The starting design is a 71-residue minibinder that lays two helices against its target, a helix-turn-helix domain-containing protein. All structures and outcomes here come from prediction, and none has been measured.

Target sequence: MDIDLQNKIFAITTQSELGRKFGKRPQTISVWFKNHVPAECVFSMAKALEWEVTPHELRPDLYLNPIDGIPADKQNTI

Starting binder: SAEQELEDLEISLEMKLEFREVTVALARAARRSGDRSYAARLRSYVAEVDRLIVEQRRAIAEQEEIVALAQ

The predicted pose of the binder on its target:
């Protein structure tokens, strides 16, 4: 995960809070930031970040379009 | 604790189910818009997460037995 994305996420939340929210150990969350968010966790992560970081930003290889996976009511508040 | 581990496994299952639901919907939308290659890629992610869901449900059942024995 690149440093600009990490900075954006850490302006919103912490690794400890994400660990509690997802039922994951802090070491597991830390590995995500060193590599990438697992495919099956991308939507939950974007939701936890209140769509300020999108599925496309988290995993552009999985969600190719900038608005993919964003609820319709959140797409018009950018 | 055994109960905390079960709760953590259930949260992981819910995350996979949410991913599956969104990804199925996206695959259908990509198909309707004519982007067949994106639709096929999204369907392959659904297939992978379906394997993970089977494994997750098995892990939950095993952990439920551990919790029951601890009571």
């Amino acid at each position: 995960m690149d440093i600009d994305l990490q900075n954006k996420i850490f302006a919103i939340t912490t690794q400890s809070e994400l660990g509690r929210k997802f039922g994951k150990r802090p070491q597991t969350i830390s590995v995500w930031f060193k590599n990438h968010v697992p495919a099956e966790c991308v939507f939950s992560m974007a939701k936890a970040l209140e769509w300020e970081v999108t599925p496309h930003e988290l995993r552009p290889d999985l969600y190719l379009n900038p608005i993919d996976g964003i609820p319709a009511d959140k797409q018009n508040t950018i | 604790s055994a109960e905390q581990e079960l709760e953590d496994l259930e949260i992981s299952l819910e995350m996979k189910l949410e991913f599956r639901e969104v990804t199925v919907a996206l695959a259908r939308a990509a198909r309707r818009s004519g982007d067949r290659s994106y639709a096929a890629r999204l369907r392959s992610y659904v297939a992978e997460v379906d394997r993970l869901i089977v494994e997750q449900r098995r892990a939950i059942a095993e952990q439920e037995e551990i919790v029951a024995l601890a009571q």

Along the binder's first helix, Asp8, Ile11 and Ser12 meet the target's Phe22–Lys24 stretch, while Met15 lies against target Phe22, Cys41 and Ser44. Binder Lys16, Glu18, Phe19 and Val22 line the target helix running from Ala39 to Lys47. Binder Leu26, joined by Tyr38, Arg41 and Tyr45 from the second helix, covers a target loop spanning Asp61 to Asp68.

Each step swaps one or two binder residues in the parent, the best design so far.

## Step 1: Val22 and Tyr38

What happens with p.Val22Leu and p.Tyr38Met? The predicted effect is strongly negative, and the binder cannot be placed reliably. Its Val22 rested on target Phe43, while its Tyr38 lay along target Tyr63, Leu64 and Asp68, hydrogen-bonding to Asp68 and the Leu64 backbone. Methionine lacks the hydroxyl for such bonds, though the larger leucine could also be responsible.

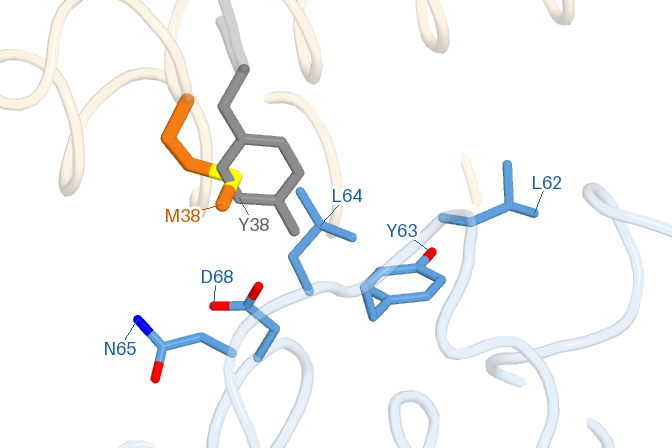
The p.Tyr38Met swap near target Tyr63, Leu64 and Asp68, with the old side chain gray, the new one orange and target residues blue. These views use one predicted model apiece and draw its polar contacts as dashes; only those that persist from model to model count as bonds in the text.

## Step 2: Ile11 and Met15

How do the aromatics of p.Ile11Trp and p.Met15Phe fare? They come out far behind in the prediction. Binder Ile11 sat against target Phe22, but tryptophan only grazes it and Lys21. Phenylalanine keeps methionine's contacts with target Phe22 and Ser44 but loses Cys41. One or both rings may be too bulky here.

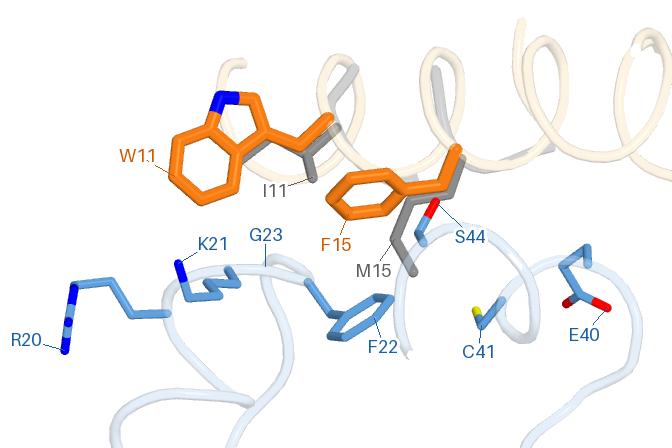
The p.Ile11Trp and p.Met15Phe swaps beside target Lys21, Phe22, Cys41 and Ser44.

## Step 3: Met15

What does p.Met15Ile do alone? It is superior by the score and becomes the parent. Isoleucine reaches the same target residues, Phe22, Cys41 and Ser44, and binder Ile11 now also touches target Gly23. A compact, less flexible hydrophobic side chain may fit this patch more snugly.

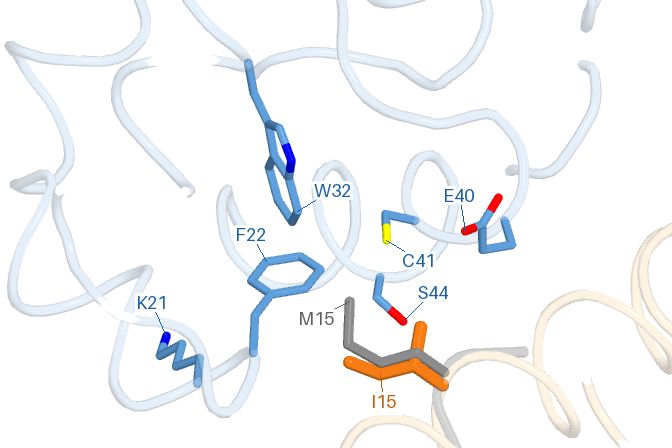
The p.Met15Ile swap among target Phe22, Cys41 and Ser44.

## Step 4: Phe19 and Leu26

Where do p.Phe19Leu and p.Leu26His lead? The predicted effect is sharply negative. Leucine at 19 trades target Ala39 and Glu40 for Phe43. Histidine at 26 keeps target Asp68 but leaves Tyr63, hydrogen-bonding to the Gly69 backbone. The binder shifts, and its Asp8 and Ile11 lose the target. Either swap could have dislodged it.

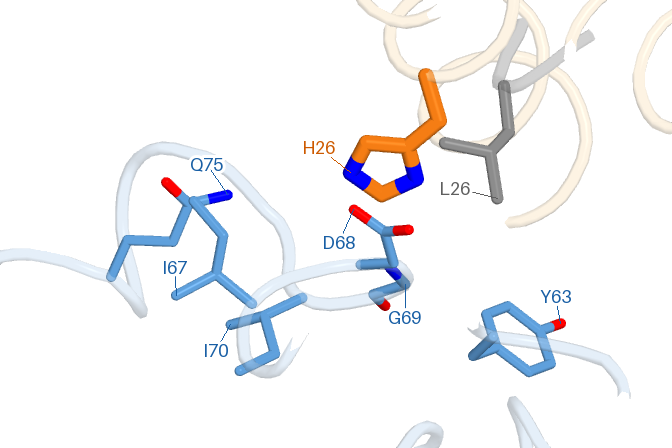
The p.Leu26His swap near target Tyr63, Asp68 and Gly69.

## Step 5: Phe19 and Ser33

What about p.Phe19Tyr with p.Ser33Ala? The pair comes out ahead in the prediction, and both swaps carry forward. Tyrosine retains phenylalanine's contacts with target Ala39 and Glu40, position 33 makes no lasting contact either way, and binder Arg41 loses its hydrogen bond to the target's Asp61 backbone. The contacts don't explain the gain. Tyrosine's hydroxyl may suit the polar surroundings, or alanine may steady the helix.

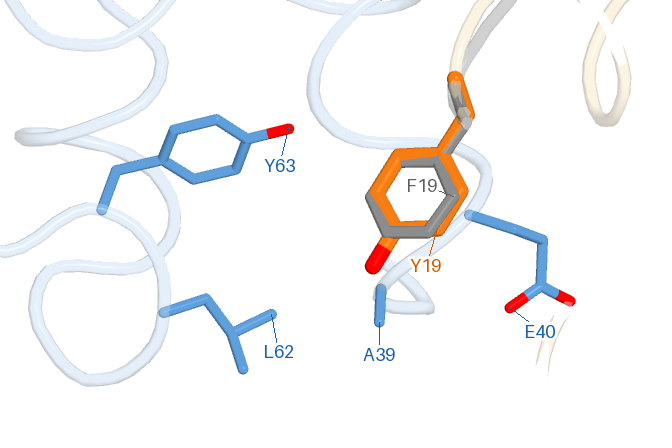
The p.Phe19Tyr swap beside target Ala39, Glu40, Leu62 and Tyr63.

## Step 6: Ile15 and Leu26

How does the parent respond to p.Ile15Asp and p.Leu26Tyr? The variant is far inferior by the score, with no dependable placement. Aspartate puts a charge where isoleucine met target Phe22 and Cys41, and burying a charge is usually costly. Tyrosine also adds bulk where leucine met target Tyr63 and Asp68, so the cause remains open.

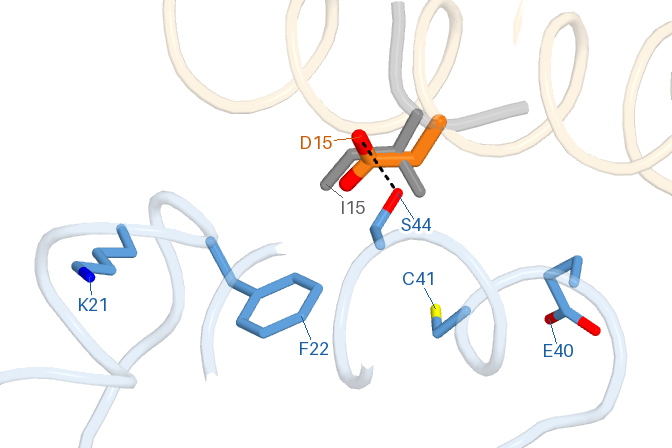
The p.Ile15Asp swap with target Phe22, Glu40, Cys41 and Ser44.

## Step 7: Tyr45

What follows from p.Tyr45Ile, on the second helix? It comes out far behind in the prediction. Isoleucine keeps tyrosine's contact with target Leu62 and adds Tyr63. Binder Ile15 and Tyr19 pick up target Phe43, while binder Asp8 and Ile11 lose their partners. The contacts offer no clear cause, but isoleucine's branch next to the backbone may fit poorly.

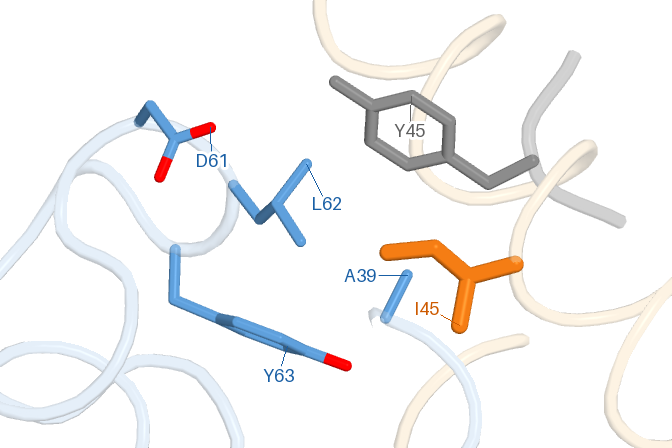
The p.Tyr45Ile swap near target Leu62 and Tyr63.

## Step 8: Tyr19 and Leu42

What comes of p.Tyr19His and p.Leu42Arg? The predicted effect is heavily negative. Histidine leaves target Ala39 and Glu40 for Phe43, and arginine, like the leucine before it, only brushes the target loop around Leu62. The binder moves, detaching its Asp8 and Ile11. Position 19 may need a larger ring, or arginine may disturb the binder's own packing.

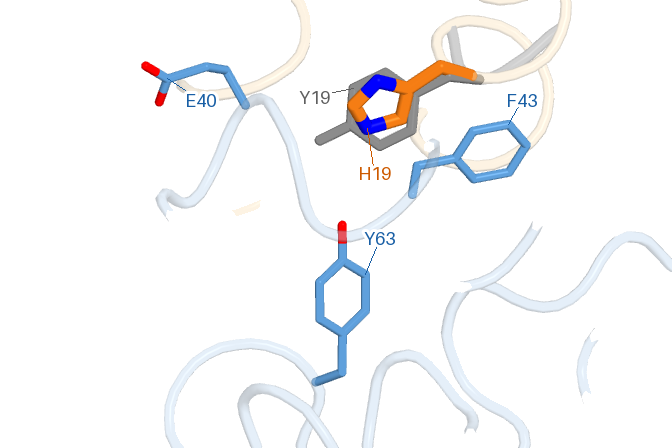
The p.Tyr19His swap near target Glu40, Phe43 and Tyr63, with the old binder overlaid on the new pose.

## Step 9: Ile15 and Glu18

How do p.Ile15His and p.Glu18Leu compare with the parent? They are much inferior by the score. Histidine hydrogen-bonds to target Ser44 and the Lys21 backbone and still touches Phe22, but gives up Cys41. Leucine stays on target Phe43 without glutamate's salt bridge to Lys47. The new hydrogen bonds may be poor compensation for isoleucine's fit, although neither swap is isolated.

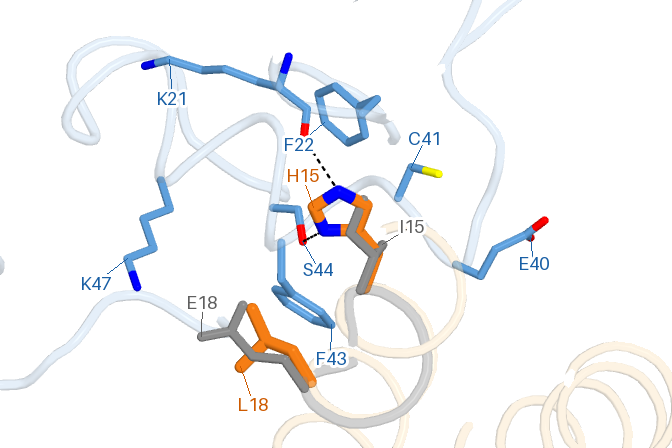
The p.Ile15His and p.Glu18Leu swaps facing target Lys21, Phe22, Phe43, Ser44 and Lys47.

## Step 10: Tyr45

And p.Tyr45Leu? It comes out about level in the prediction, so the parent stays. Leucine leaves target Leu62 and only skims Ala39 and Tyr63. The binder shifts, its Asp8 and Ile11 let go, and its Ile15 and Tyr19 gain target Phe43. Similar changes accompanied isoleucine here, so they alone cannot explain that result. Side-chain shape may matter more than the ring.

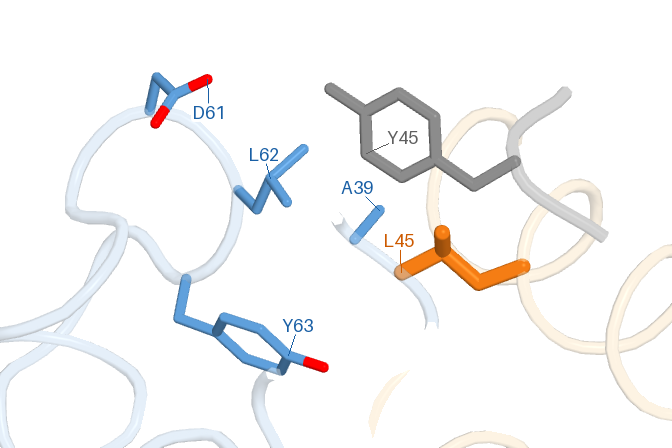
The p.Tyr45Leu swap near target Ala39, Leu62 and Tyr63.

## Step 11: Glu18

What does shortening an acid with p.Glu18Asp do? The predicted effect is neutral, and the swap is not kept. Aspartate still touches target Phe43 but forms no salt bridge with Lys47. That bridge seems dispensable, at least while an acid remains here.

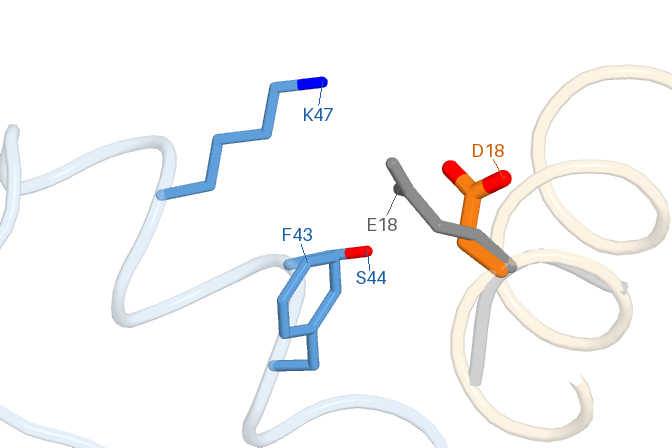
The p.Glu18Asp swap beside target Phe43, Ser44 and Lys47.

## Step 12: Asp8 and Leu52

What difference do p.Asp8Glu and p.Leu52Phe make? The variant is about equal by the score, leaving the parent in place. Glutamate meets target Gly23 as aspartate did, while phenylalanine loses leucine's faint contact with target Glu40. Both sit at the rim, which may explain the tolerance.

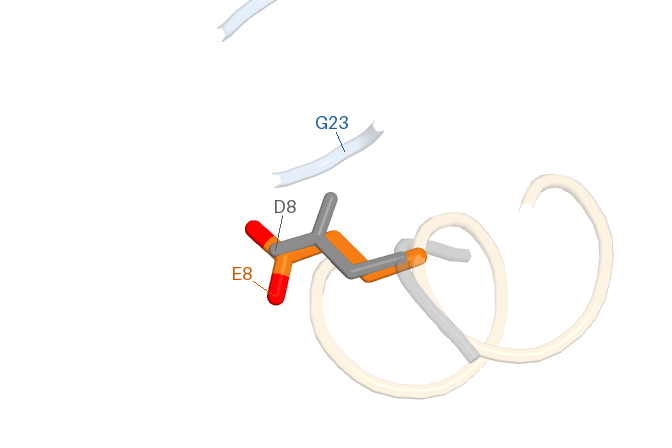
The p.Asp8Glu swap next to target Gly23.

## Step 13: Glu18 and Tyr19

What if p.Glu18Asp comes with p.Tyr19Arg? The pair comes out far behind in the prediction, and no trustworthy complex emerges. Since the aspartate was neutral alone, arginine is the likely cause. Its charge could complement target Glu40, but a flexible chain probably cannot replace a flat ring lying over that residue and Ala39.

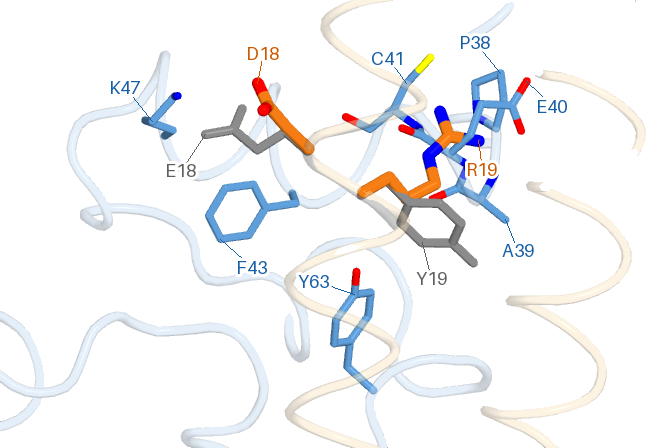
The p.Glu18Asp and p.Tyr19Arg swaps overlaid on the parent's pose, near target Ala39, Glu40, Phe43 and Lys47.

## Step 14: Asp8 and Ile11

How do p.Asp8Thr and p.Ile11Leu turn out? The predicted effect is negative. Threonine maintains the contact with target Gly23, whereas leucine keeps target Phe22 but loses Gly23. Isoleucine's shape may suit this corner better, though removing the charge at 8 could contribute.

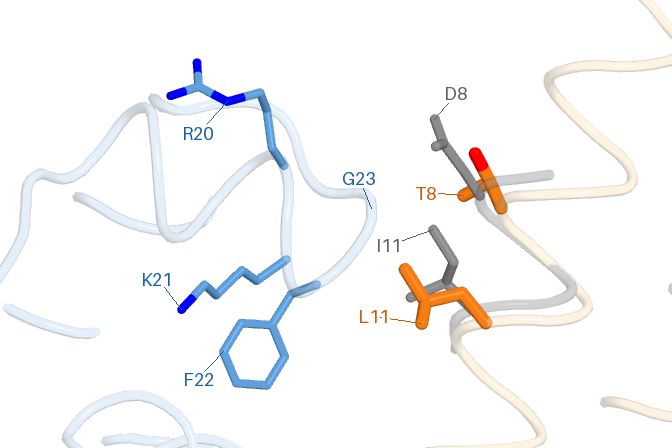
The p.Asp8Thr and p.Ile11Leu swaps beside target Phe22 and Gly23.

## Step 15: Ile11 and Tyr19

What results from p.Ile11Asp and p.Tyr19Arg? This variant is inferior by the score, and by a wide margin. Aspartate loses hold of target Phe22 and Gly23. Arginine hydrogen-bonds to the target's Glu40 backbone and touches Phe43, but leaves Ala39. The binder slides, taking its Ile15 off target Phe22 and Cys41. Charges plausibly suit neither position.

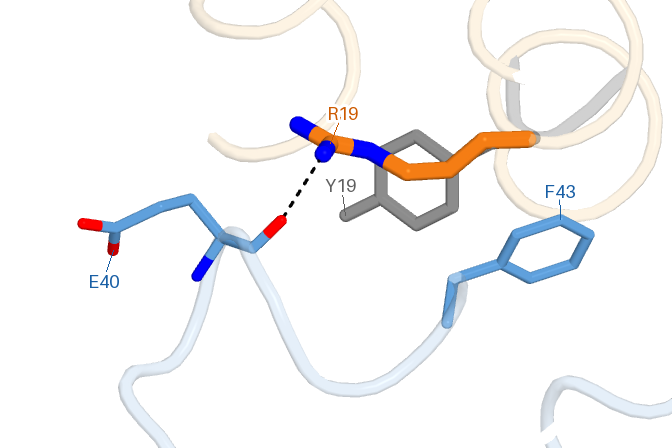
The p.Tyr19Arg swap near target Glu40 and Phe43, with the old binder overlaid on the new pose.

## Step 16: Val22 and Leu52

Where do p.Val22Thr and p.Leu52Met leave the design? It comes out ahead in the prediction and becomes the parent. Threonine, shaped like valine but more polar, stays against target Phe43. Methionine settles against target Glu40, which leucine scarcely reached. Its length and flexibility may help, but the credit cannot be divided.

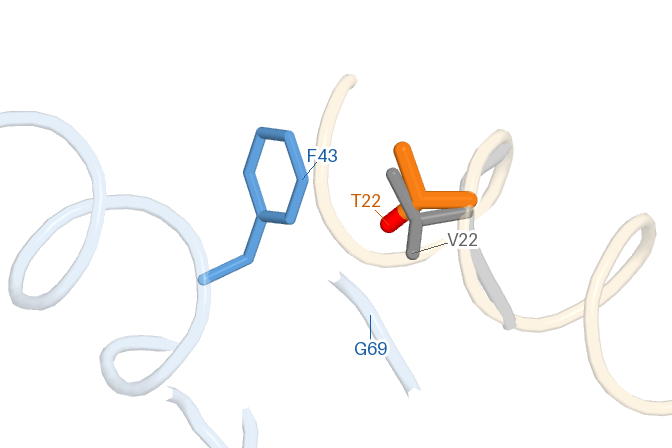
The p.Val22Thr swap near target Phe43 and Gly69.

## Step 17: Arg41 and Leu42

What do p.Arg41Glu and p.Leu42Phe bring? The predicted effect is strongly negative, with the binder's position left uncertain. In this parent, binder Arg41 again hydrogen-bonds to the target's Asp61 backbone. Glutamate cannot donate that bond and may repel Asp61. Phenylalanine could also crowd the spot where leucine lightly touched target Leu62.

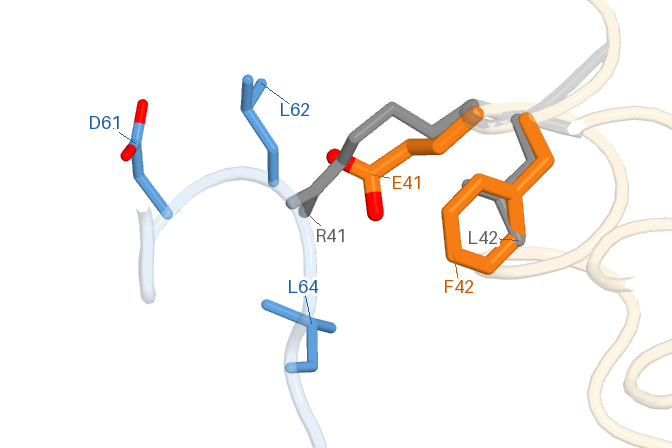
The p.Arg41Glu and p.Leu42Phe swaps overlaid on the parent's pose, near target Asp61, Leu62 and Leu64.

## The resulting design

The best design comes from step 16 and carries p.Met15Ile, p.Phe19Tyr, p.Val22Thr, p.Ser33Ala and p.Leu52Met. It comes out far ahead of the start in the prediction, with a confidently modelled interface.

Final binder: SAEQELEDLEISLEIKLEYRETTVALARAARRAGDRSYAARLRSYVAEVDRMIVEQRRAIAEQEEIVALAQ

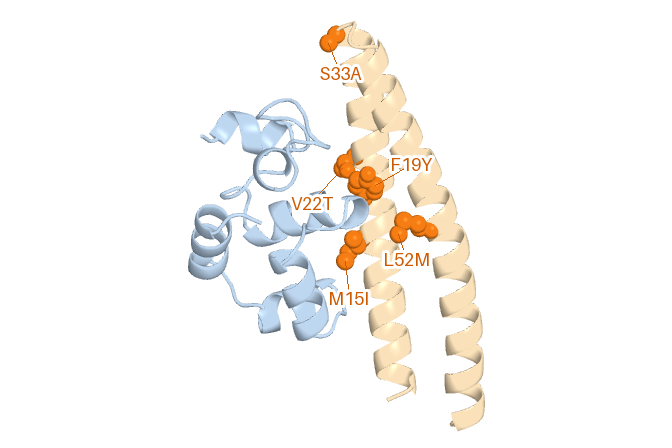
The final complex, with the target pale blue, the binder pale orange and side chains that differ from the start as orange spheres.

## What this target wants

The predictions favor compact hydrophobic side chains around target Phe22: isoleucine at binder position 15, the only gain traced to a single swap, and isoleucine at 11. They favor a tyrosine ring at 19 over target Ala39 and Glu40, a small branched residue at 22 against Phe43, and methionine at 52 reaching Glu40.

Along the target's Asp61–Asp68 loop, they favor keeping binder Leu26 and the hydrogen-bond donors Tyr38 and Arg41, although these were only changed in pairs. Position 45 accepts tyrosine or leucine, and 8 and 18 tolerate either acid.

The predictions argue against isoleucine at 45 and, less directly, against charges or rings at 11 and 15, leucine, histidine or arginine at 19, and larger residues at 26 and 42. Several variants gain hydrogen bonds yet fall far behind, so a close fit appears to count for more than extra contacts.